Substitutions in a minibinder against bacterial tRNA-specific adenosine deaminase

The target was bacterial tRNA-specific adenosine deaminase.

Target sequence: MQKALQQRNREINSKKRQTSPYDQQFMHEALEFAREAAYAGEVPVGCVIVKDGAIIGVGRNRSIEDNDPSAHAEVIAIRQASQALENYRLTGCTLYVTLEPCAMCAGLIAHARISRVVYGARDEKTGAYGGAFDLQSTAKLNHRVQVDAGVCAKESAALLTAFFGEKRHA

Starting binder sequence: MEESKVERAAKYAVRLIRSLIREFRRSVRSRSGGSGRPESLRALARFLRRVRVVLRSALRFAADQ

The predicted pose of the binder on its target:
Amino acid sequence: MQKALQQRNREINSKKRQTSPYDQQFMHEALEFAREAAYAGEVPVGCVIVKDGAIIGVGRNRSIEDNDPSAHAEVIAIRQASQALENYRLTGCTLYVTLEPCAMCAGLIAHARISRVVYGARDEKTGAYGGAFDLQSTAKLNHRVQVDAGVCAKESAALLTAFFGEKRHA
Amino acid sequence: MEESKVERAAKYAVRLIRSLIREFRRSVRSRSGGSGRPESLRALARFLRRVRVVLRSALRFAADQ
């Protein structure tokens, strides 16, 4: 009985977070930056960081433009949010990103002490929050991040599919 | 006495906009051969879009309080 109740509570909470109007609103903002990335010839990933209801950091993929393999949307947004907070610890922040973070970004998110990550499309190849593997269940990090998946997932995935176009022919 | 959530949101929005201004200036200066009007206008449009996003978020937050 107690196990089933706890499982039911987790399922209810997960569904509630995934359908929040605020989460969809902020993910739509992240999608605008993902579209900007596509226009610039970059993988279409966008990110916004929110604290106390306000956006405090924004980013998009810039790896090609900046000649920087670490210039992912999350990295750009985290650096901006850190400057806005004047603190490298982003406690109380929620990070919204259109594609599931990879291992590099998931590690950075933990170092930044971000409280919650919301992502759109799942990344079966490199996703570190369940897509390819789950960093938090595999490694003993000193900070645990709440992760909510699938907000605006169809829109996010469609943008990636359109950008890569003929991937199935390669 | 203590800083309210609305006051913090405004402070963070100002700091983010200042960061966006710095990025815009860097973008305009680094565009060699892109001194033409269309490149500068595109950079300005991207800057203004980011400012709009920041302001829209802060205004919505304030309205919800």

All structures and outcomes were computed rather than measured, and real binding may differ.

(1) The first variant carried L16R and V53I, and was predicted to bind far more loosely than the starting sequence, which remained the working design. Binder L16, in helix 1, had rested against target I55, I56, G57 and Q80, and binder V53, in helix 2, against target E29 and F33. The variant could not be placed reliably on the target. Burying a charge on a largely nonpolar strand was a plausible cause, although V53I may have contributed.

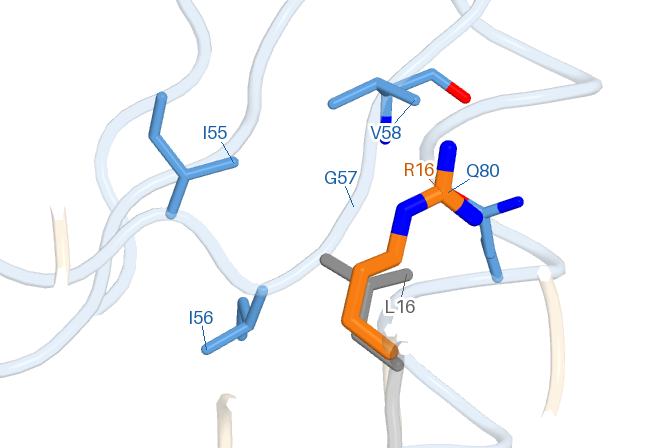
L16R near target I55, I56, G57 and Q80, with the variant laid onto the earlier pose (old side chain gray, new one orange, target residues blue). Dashes in these pictures mark polar contacts in a single prediction; only those that persist from model to model count as bonds in the text.

(2) Y12L with R46N made predicted binding far stronger, and both were kept. The tyrosine had touched target K51, I56 and L85, whereas the leucine settled against K51, D52, A54 and I56, suggesting that a compact nonpolar side chain fitted this turn and its flanking strands better. Binder position 46 went from lying against target E36 to grazing it. Binder R8 also gained contact with target D52, and binder R15 a hydrogen bond to the target L85 backbone. Neither substitution could be credited alone.

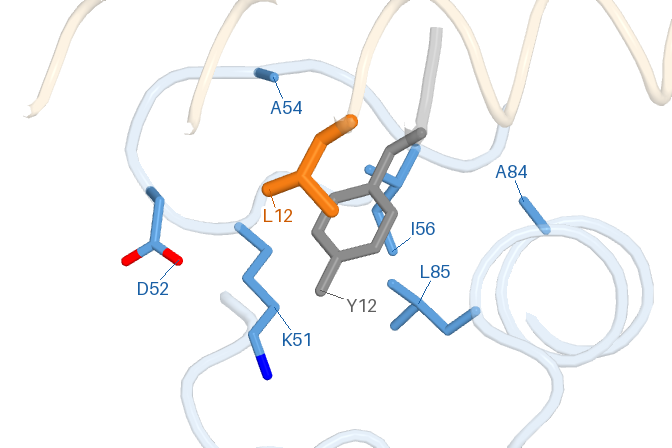
Y12L among target K51, D52, A54, I56 and L85.

(3) With R15K and N46E, modelled binding came out stronger, and this variant became the working design. The lysine gave up the arginine's hydrogen bonds to the backbone of target A84 and L85. The glutamate formed salt bridges with target R60 and R62, despite lying near the like-charged target E36. The new charge pairs probably outweighed both costs, though the substitutions were not tested separately.

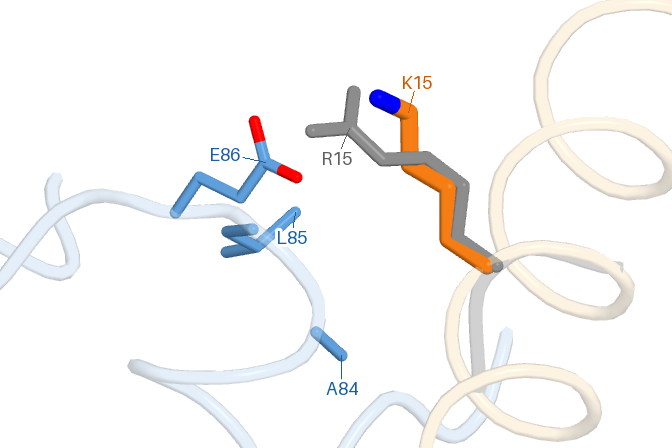
R15K beside target A84, L85 and E86.

(4) E23T and D64M gave a binder predicted to be about as tight as the working design, and were not retained. Binder position 23 lost its hydrogen bond to target Q80, and position 64 lost one to target Y22 while still lying against that residue. Neither bond appeared essential, perhaps because water competes for such polar groups.

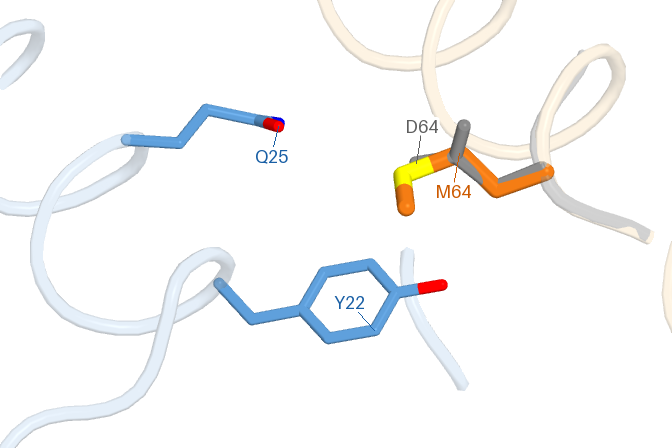
D64M beside target Y22 and Q25.

(5) R52A with F61L made computed binding far weaker, and the pair was dropped. The alanine removed a salt bridge to target E32, and binder R56 lost its own bridge to that glutamate. Binder F61 had lain on target G53, whereas the leucine only brushed target D52 and A54. Glycine leaves its backbone accessible to a flat ring, so losing either the ring or the charge pairs could have mattered.

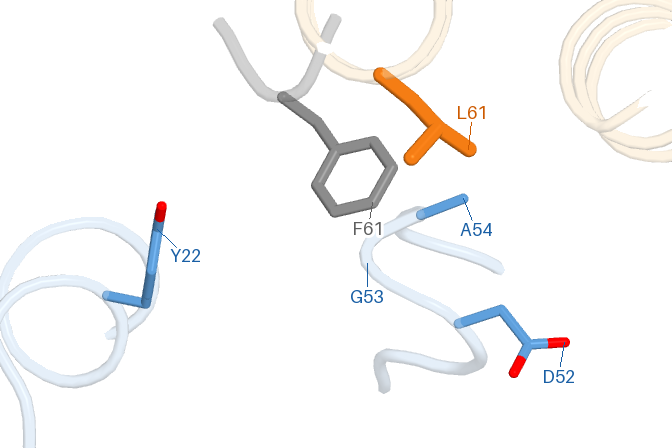
F61L near target Y22, D52, G53 and A54.

(6) With R50F and F61S, predicted binding came out far weaker than for the working design, which was unchanged. Binder F50 still contacted target F33 and V58, but could not replace the arginine's salt bridge to target E36. The serine exchanged the ring's contact with target G53 for a backbone hydrogen bond. The binder also shifted, drawing its L12 away from target K51 and A54, so the disturbance apparently spread to helix 1.

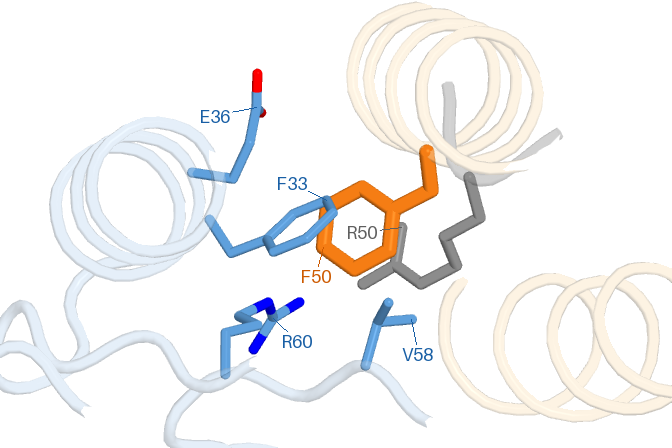
R50F among target F33, E36, V58 and R60.

(7) E46V and R49L produced a binder expected to be far looser, and neither was kept. Binder E46 had formed salt bridges with target R60 and R62, and binder R49 with target E32 and E36 while resting on target F33. The nonpolar replacements scarcely reached the target. This charged patch seemed to need complementary charges on side chains long enough to meet it.

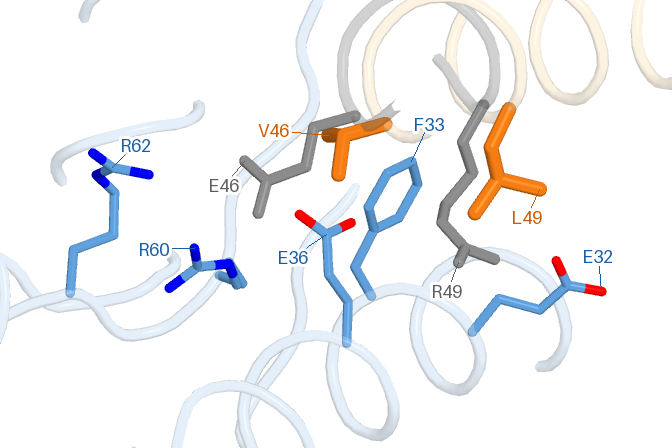
E46V and R49L facing target E32, F33, E36, R60 and R62.

(8) L12Q with R22E greatly weakened predicted binding, and the variant was discarded. The glutamine left the leucine's site on target K51, D52, A54 and I56 for target A84 and L85, and the binder moved. Binder position 22 made no consistent target contact before or after. Loss of the nonpolar anchor was therefore the likelier cause, although an indirect effect of the charge reversal remained possible.

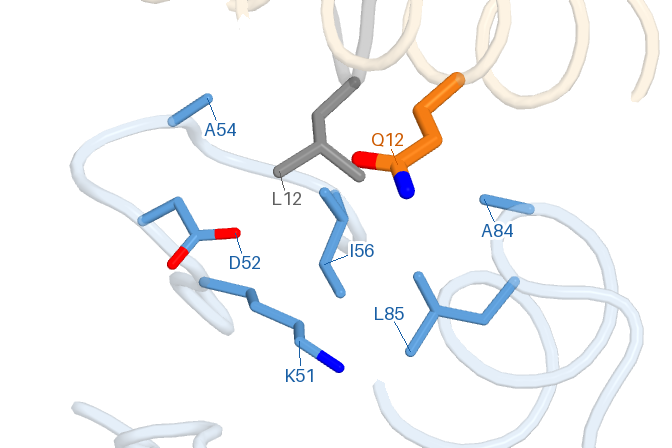
L12Q with target K51, D52, A54, I56, A84 and L85.

(9) With A9S and L16I, modelled binding came out far weaker, and the working design stood. Binder position 9 remained at the fringe of the interface. The isoleucine kept target I56 and reached target A84, but lost the leucine's contacts with I55, G57 and Q80. Isoleucine branches closer to the backbone than leucine, suggesting that shape mattered here even when hydrophobicity was preserved.

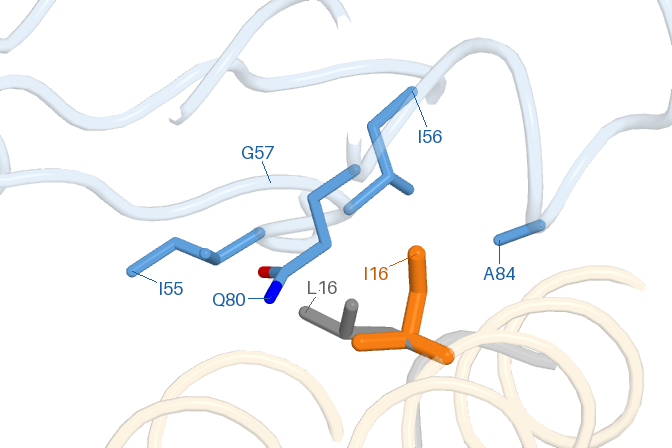
L16I beside target I55, I56, G57, Q80 and A84.

(10) The variant carrying A9H and F61S was computed to be a far looser binder and was set aside. The histidine, like the alanine, only skimmed target D52 and A54. The serine hydrogen-bonded to the target D52 backbone and touched A54, but the ring's contact with G53 was gone, and binder L12 lost target K51 and A54. As in variant 6, a backbone hydrogen bond seemed a poor exchange for the ring.

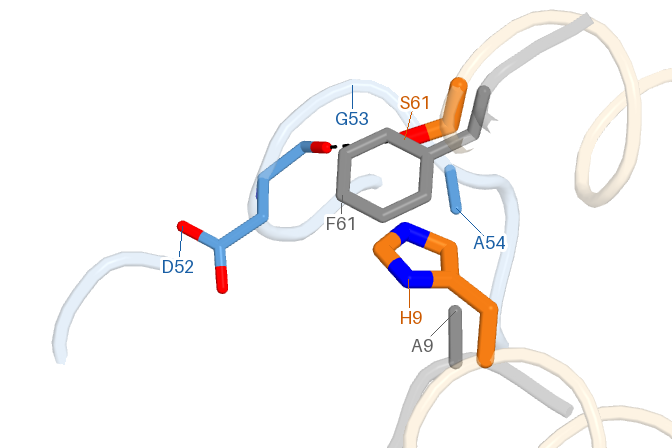
F61S and A9H around target D52, G53 and A54, with the old binder laid onto the new pose.

(11) R56S with S57K made predicted binding far weaker, and neither was carried forward. Binder R56 had formed salt bridges with target E29 and E32, and binder S57 had sat against target I55. No dependable bound arrangement emerged. A long, charged lysine may not have fitted the serine's space, and the missing arginine may have added to the loss.

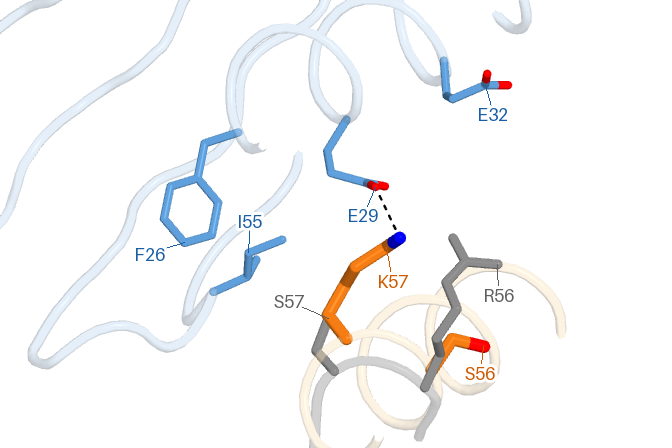
S57K and R56S near target F26, E29, E32 and I55.

(12) With S19V and S57A, computed binding came out stronger, and both entered the working design. The valine retained the serine's contact with target A84 and added target Q83, while binder K15 also settled against A84. The alanine stayed on target I55. Both substitutions replaced a hydroxyl-bearing side chain with a small nonpolar one, which plausibly made burial easier, and alanine also favors helices. Their separate contributions were unresolved.

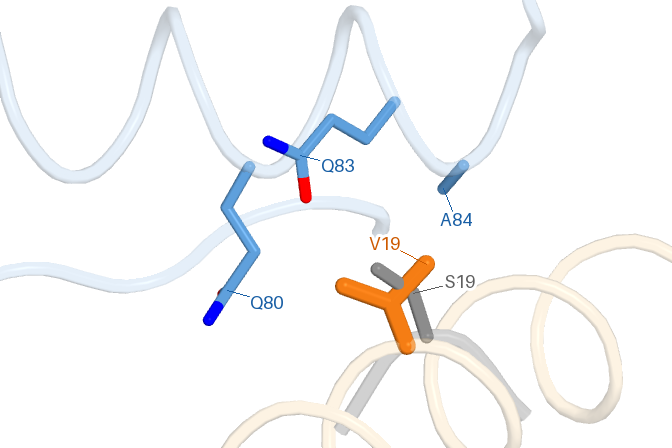
S19V beside target Q80, Q83 and A84.

(13) V54W and R60Y yielded a binder predicted to be looser than the working design, and were dropped. Binder V54 had touched target I55, but the much larger tryptophan found no stable target contact. At binder position 60, tyrosine lay against target Y22 and Q25 in place of a salt bridge to target E29. The added aromatic surface apparently did not repay what was lost, which included the contact of binder L16 with target G57.

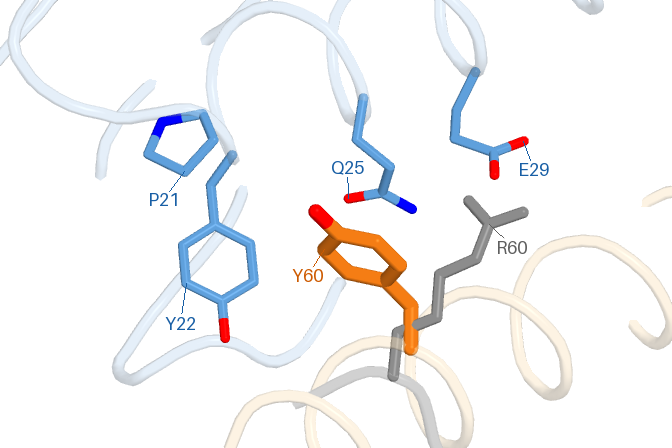
R60Y among target P21, Y22, Q25 and E29.

(14) A9R with Q65M weakened modelled binding, and the pair was not adopted. The arginine reached further than the alanine, hydrogen-bonding to the target D52 backbone and contacting target G53 and A54. The binder's last residue lost only a glancing contact with target Y22. These contacts did not explain the decline.

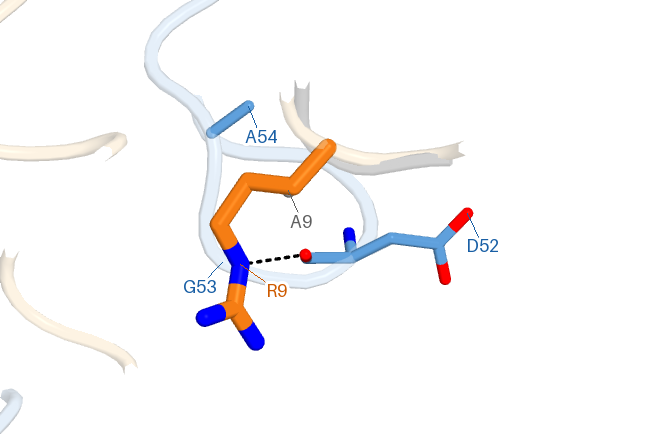
A9R beside target D52, G53 and A54.

(15) With L16H and R60N, predicted binding came out about equal to that of the working design, which was retained. The histidine preserved the leucine's contacts with target I55, I56 and G57, and hydrogen-bonded to the I55 backbone and to target Q80, perhaps offsetting the cost of burying a polar ring. The asparagine touched target Q25 and gave up the salt bridge to target E29. That bridge thus looked dispensable, making V54W the likelier liability in variant 13.

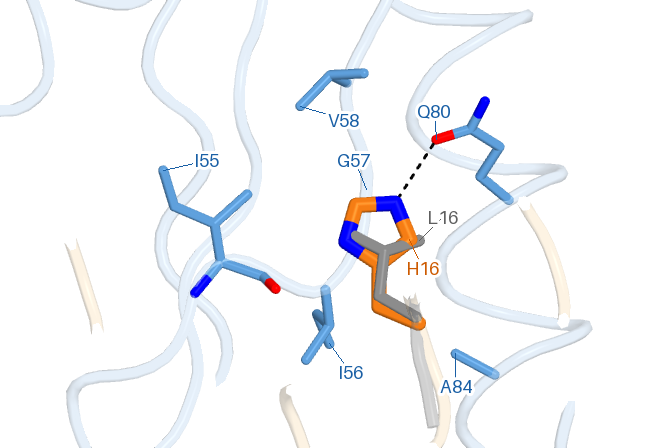
L16H with target I55, I56, G57, V58, Q80 and A84.

(16) E7D and R60N gave a binder expected to be about as tight as the working design, and neither was kept. Binder position 7 had no lasting target contact with either acidic side chain. The asparagine again exchanged target E29 for Q25, supporting the inference that binder R60 contributed little through its salt bridge.

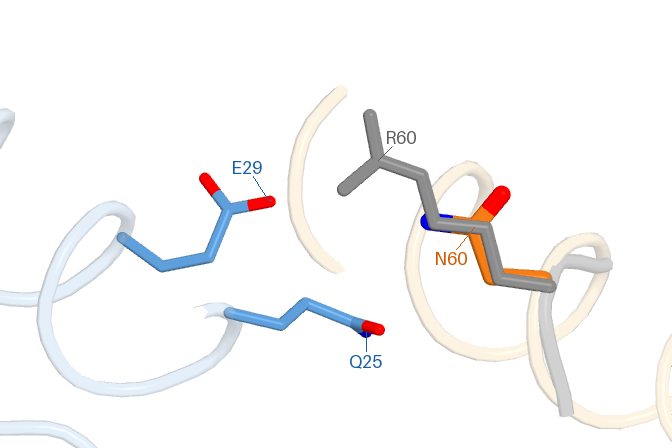
R60N beside target Q25 and E29.

(17) E23F with F61T made computed binding far weaker, and the variant was discarded. Binder E23 had hydrogen-bonded to target Q80, and binder F61 had covered target G53. The variant's position on the target was uncertain. Since variant 4 had tolerated losing that hydrogen bond, removal of the ring at position 61 was a likelier cause, though added bulk at position 23 could not be excluded.

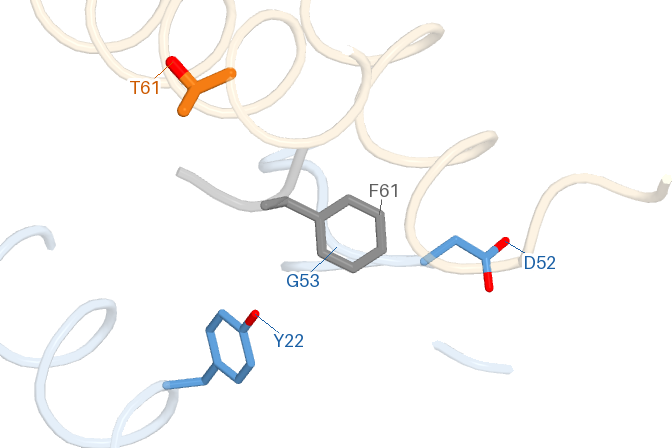
F61T near target Y22, D52 and G53, with the variant laid onto the earlier pose.

(18) With K5P and L16H, predicted binding came out about the same, and the working design was unchanged. Binder position 5 made no regular target contact either way, and proline was perhaps tolerated because it lay near the start of helix 1. The histidine again occupied the leucine's site and hydrogen-bonded to target Q80 and the I55 backbone.

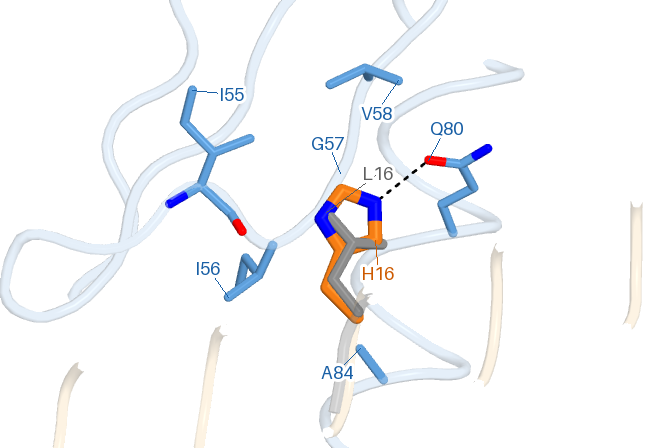
L16H against target I55, I56, G57 and Q80.

The best design overall was variant 12, which carried Y12L, R15K, S19V, R46E (by way of asparagine) and S57A. It was predicted to bind far more strongly than the starting design, and its interface was modelled with confidence.

Final binder sequence: MEESKVERAAKLAVKLIRVLIREFRRSVRSRSGGSGRPESLRALAEFLRRVRVVLRAALRFAADQ

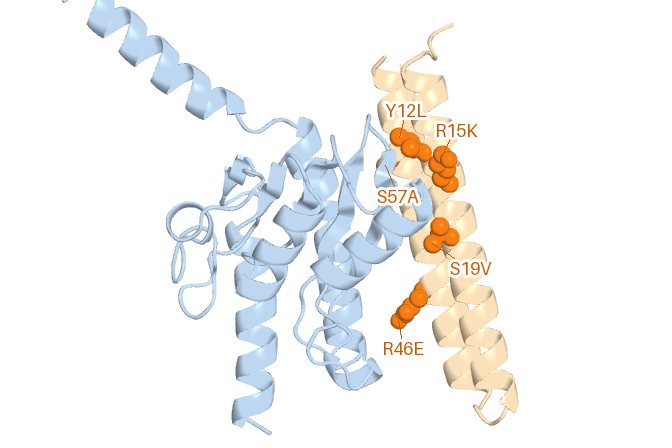
The final complex, with the target pale blue, the binder pale orange and side chains that differ from the start as orange spheres.

Overall, the predictions favored closely fitting, mostly nonpolar side chains over target residues K51 to V58. On the binder, this meant leucine at 12, leucine or histidine at 16, valine at 54, alanine at 57 and phenylalanine at 61, with valine at 19 against the neighboring target helix. They also favored complementary charges beside this patch: binder E46 facing target R60 and R62, and binder arginines at 49, 50, 56 and possibly 52 facing target E29, E32 and E36. The polar bonds made by binder E23, R60 and D64 appeared dispensable.

The predictions disfavored variants with long charged residues at binder position 16 or 57, isoleucine at 16, glutamine at 12, tryptophan at 54 or any tested replacement of A9 or F61, as well as those that removed the complementary charges. Because substitutions were always made in pairs, each single-position preference remained an inference.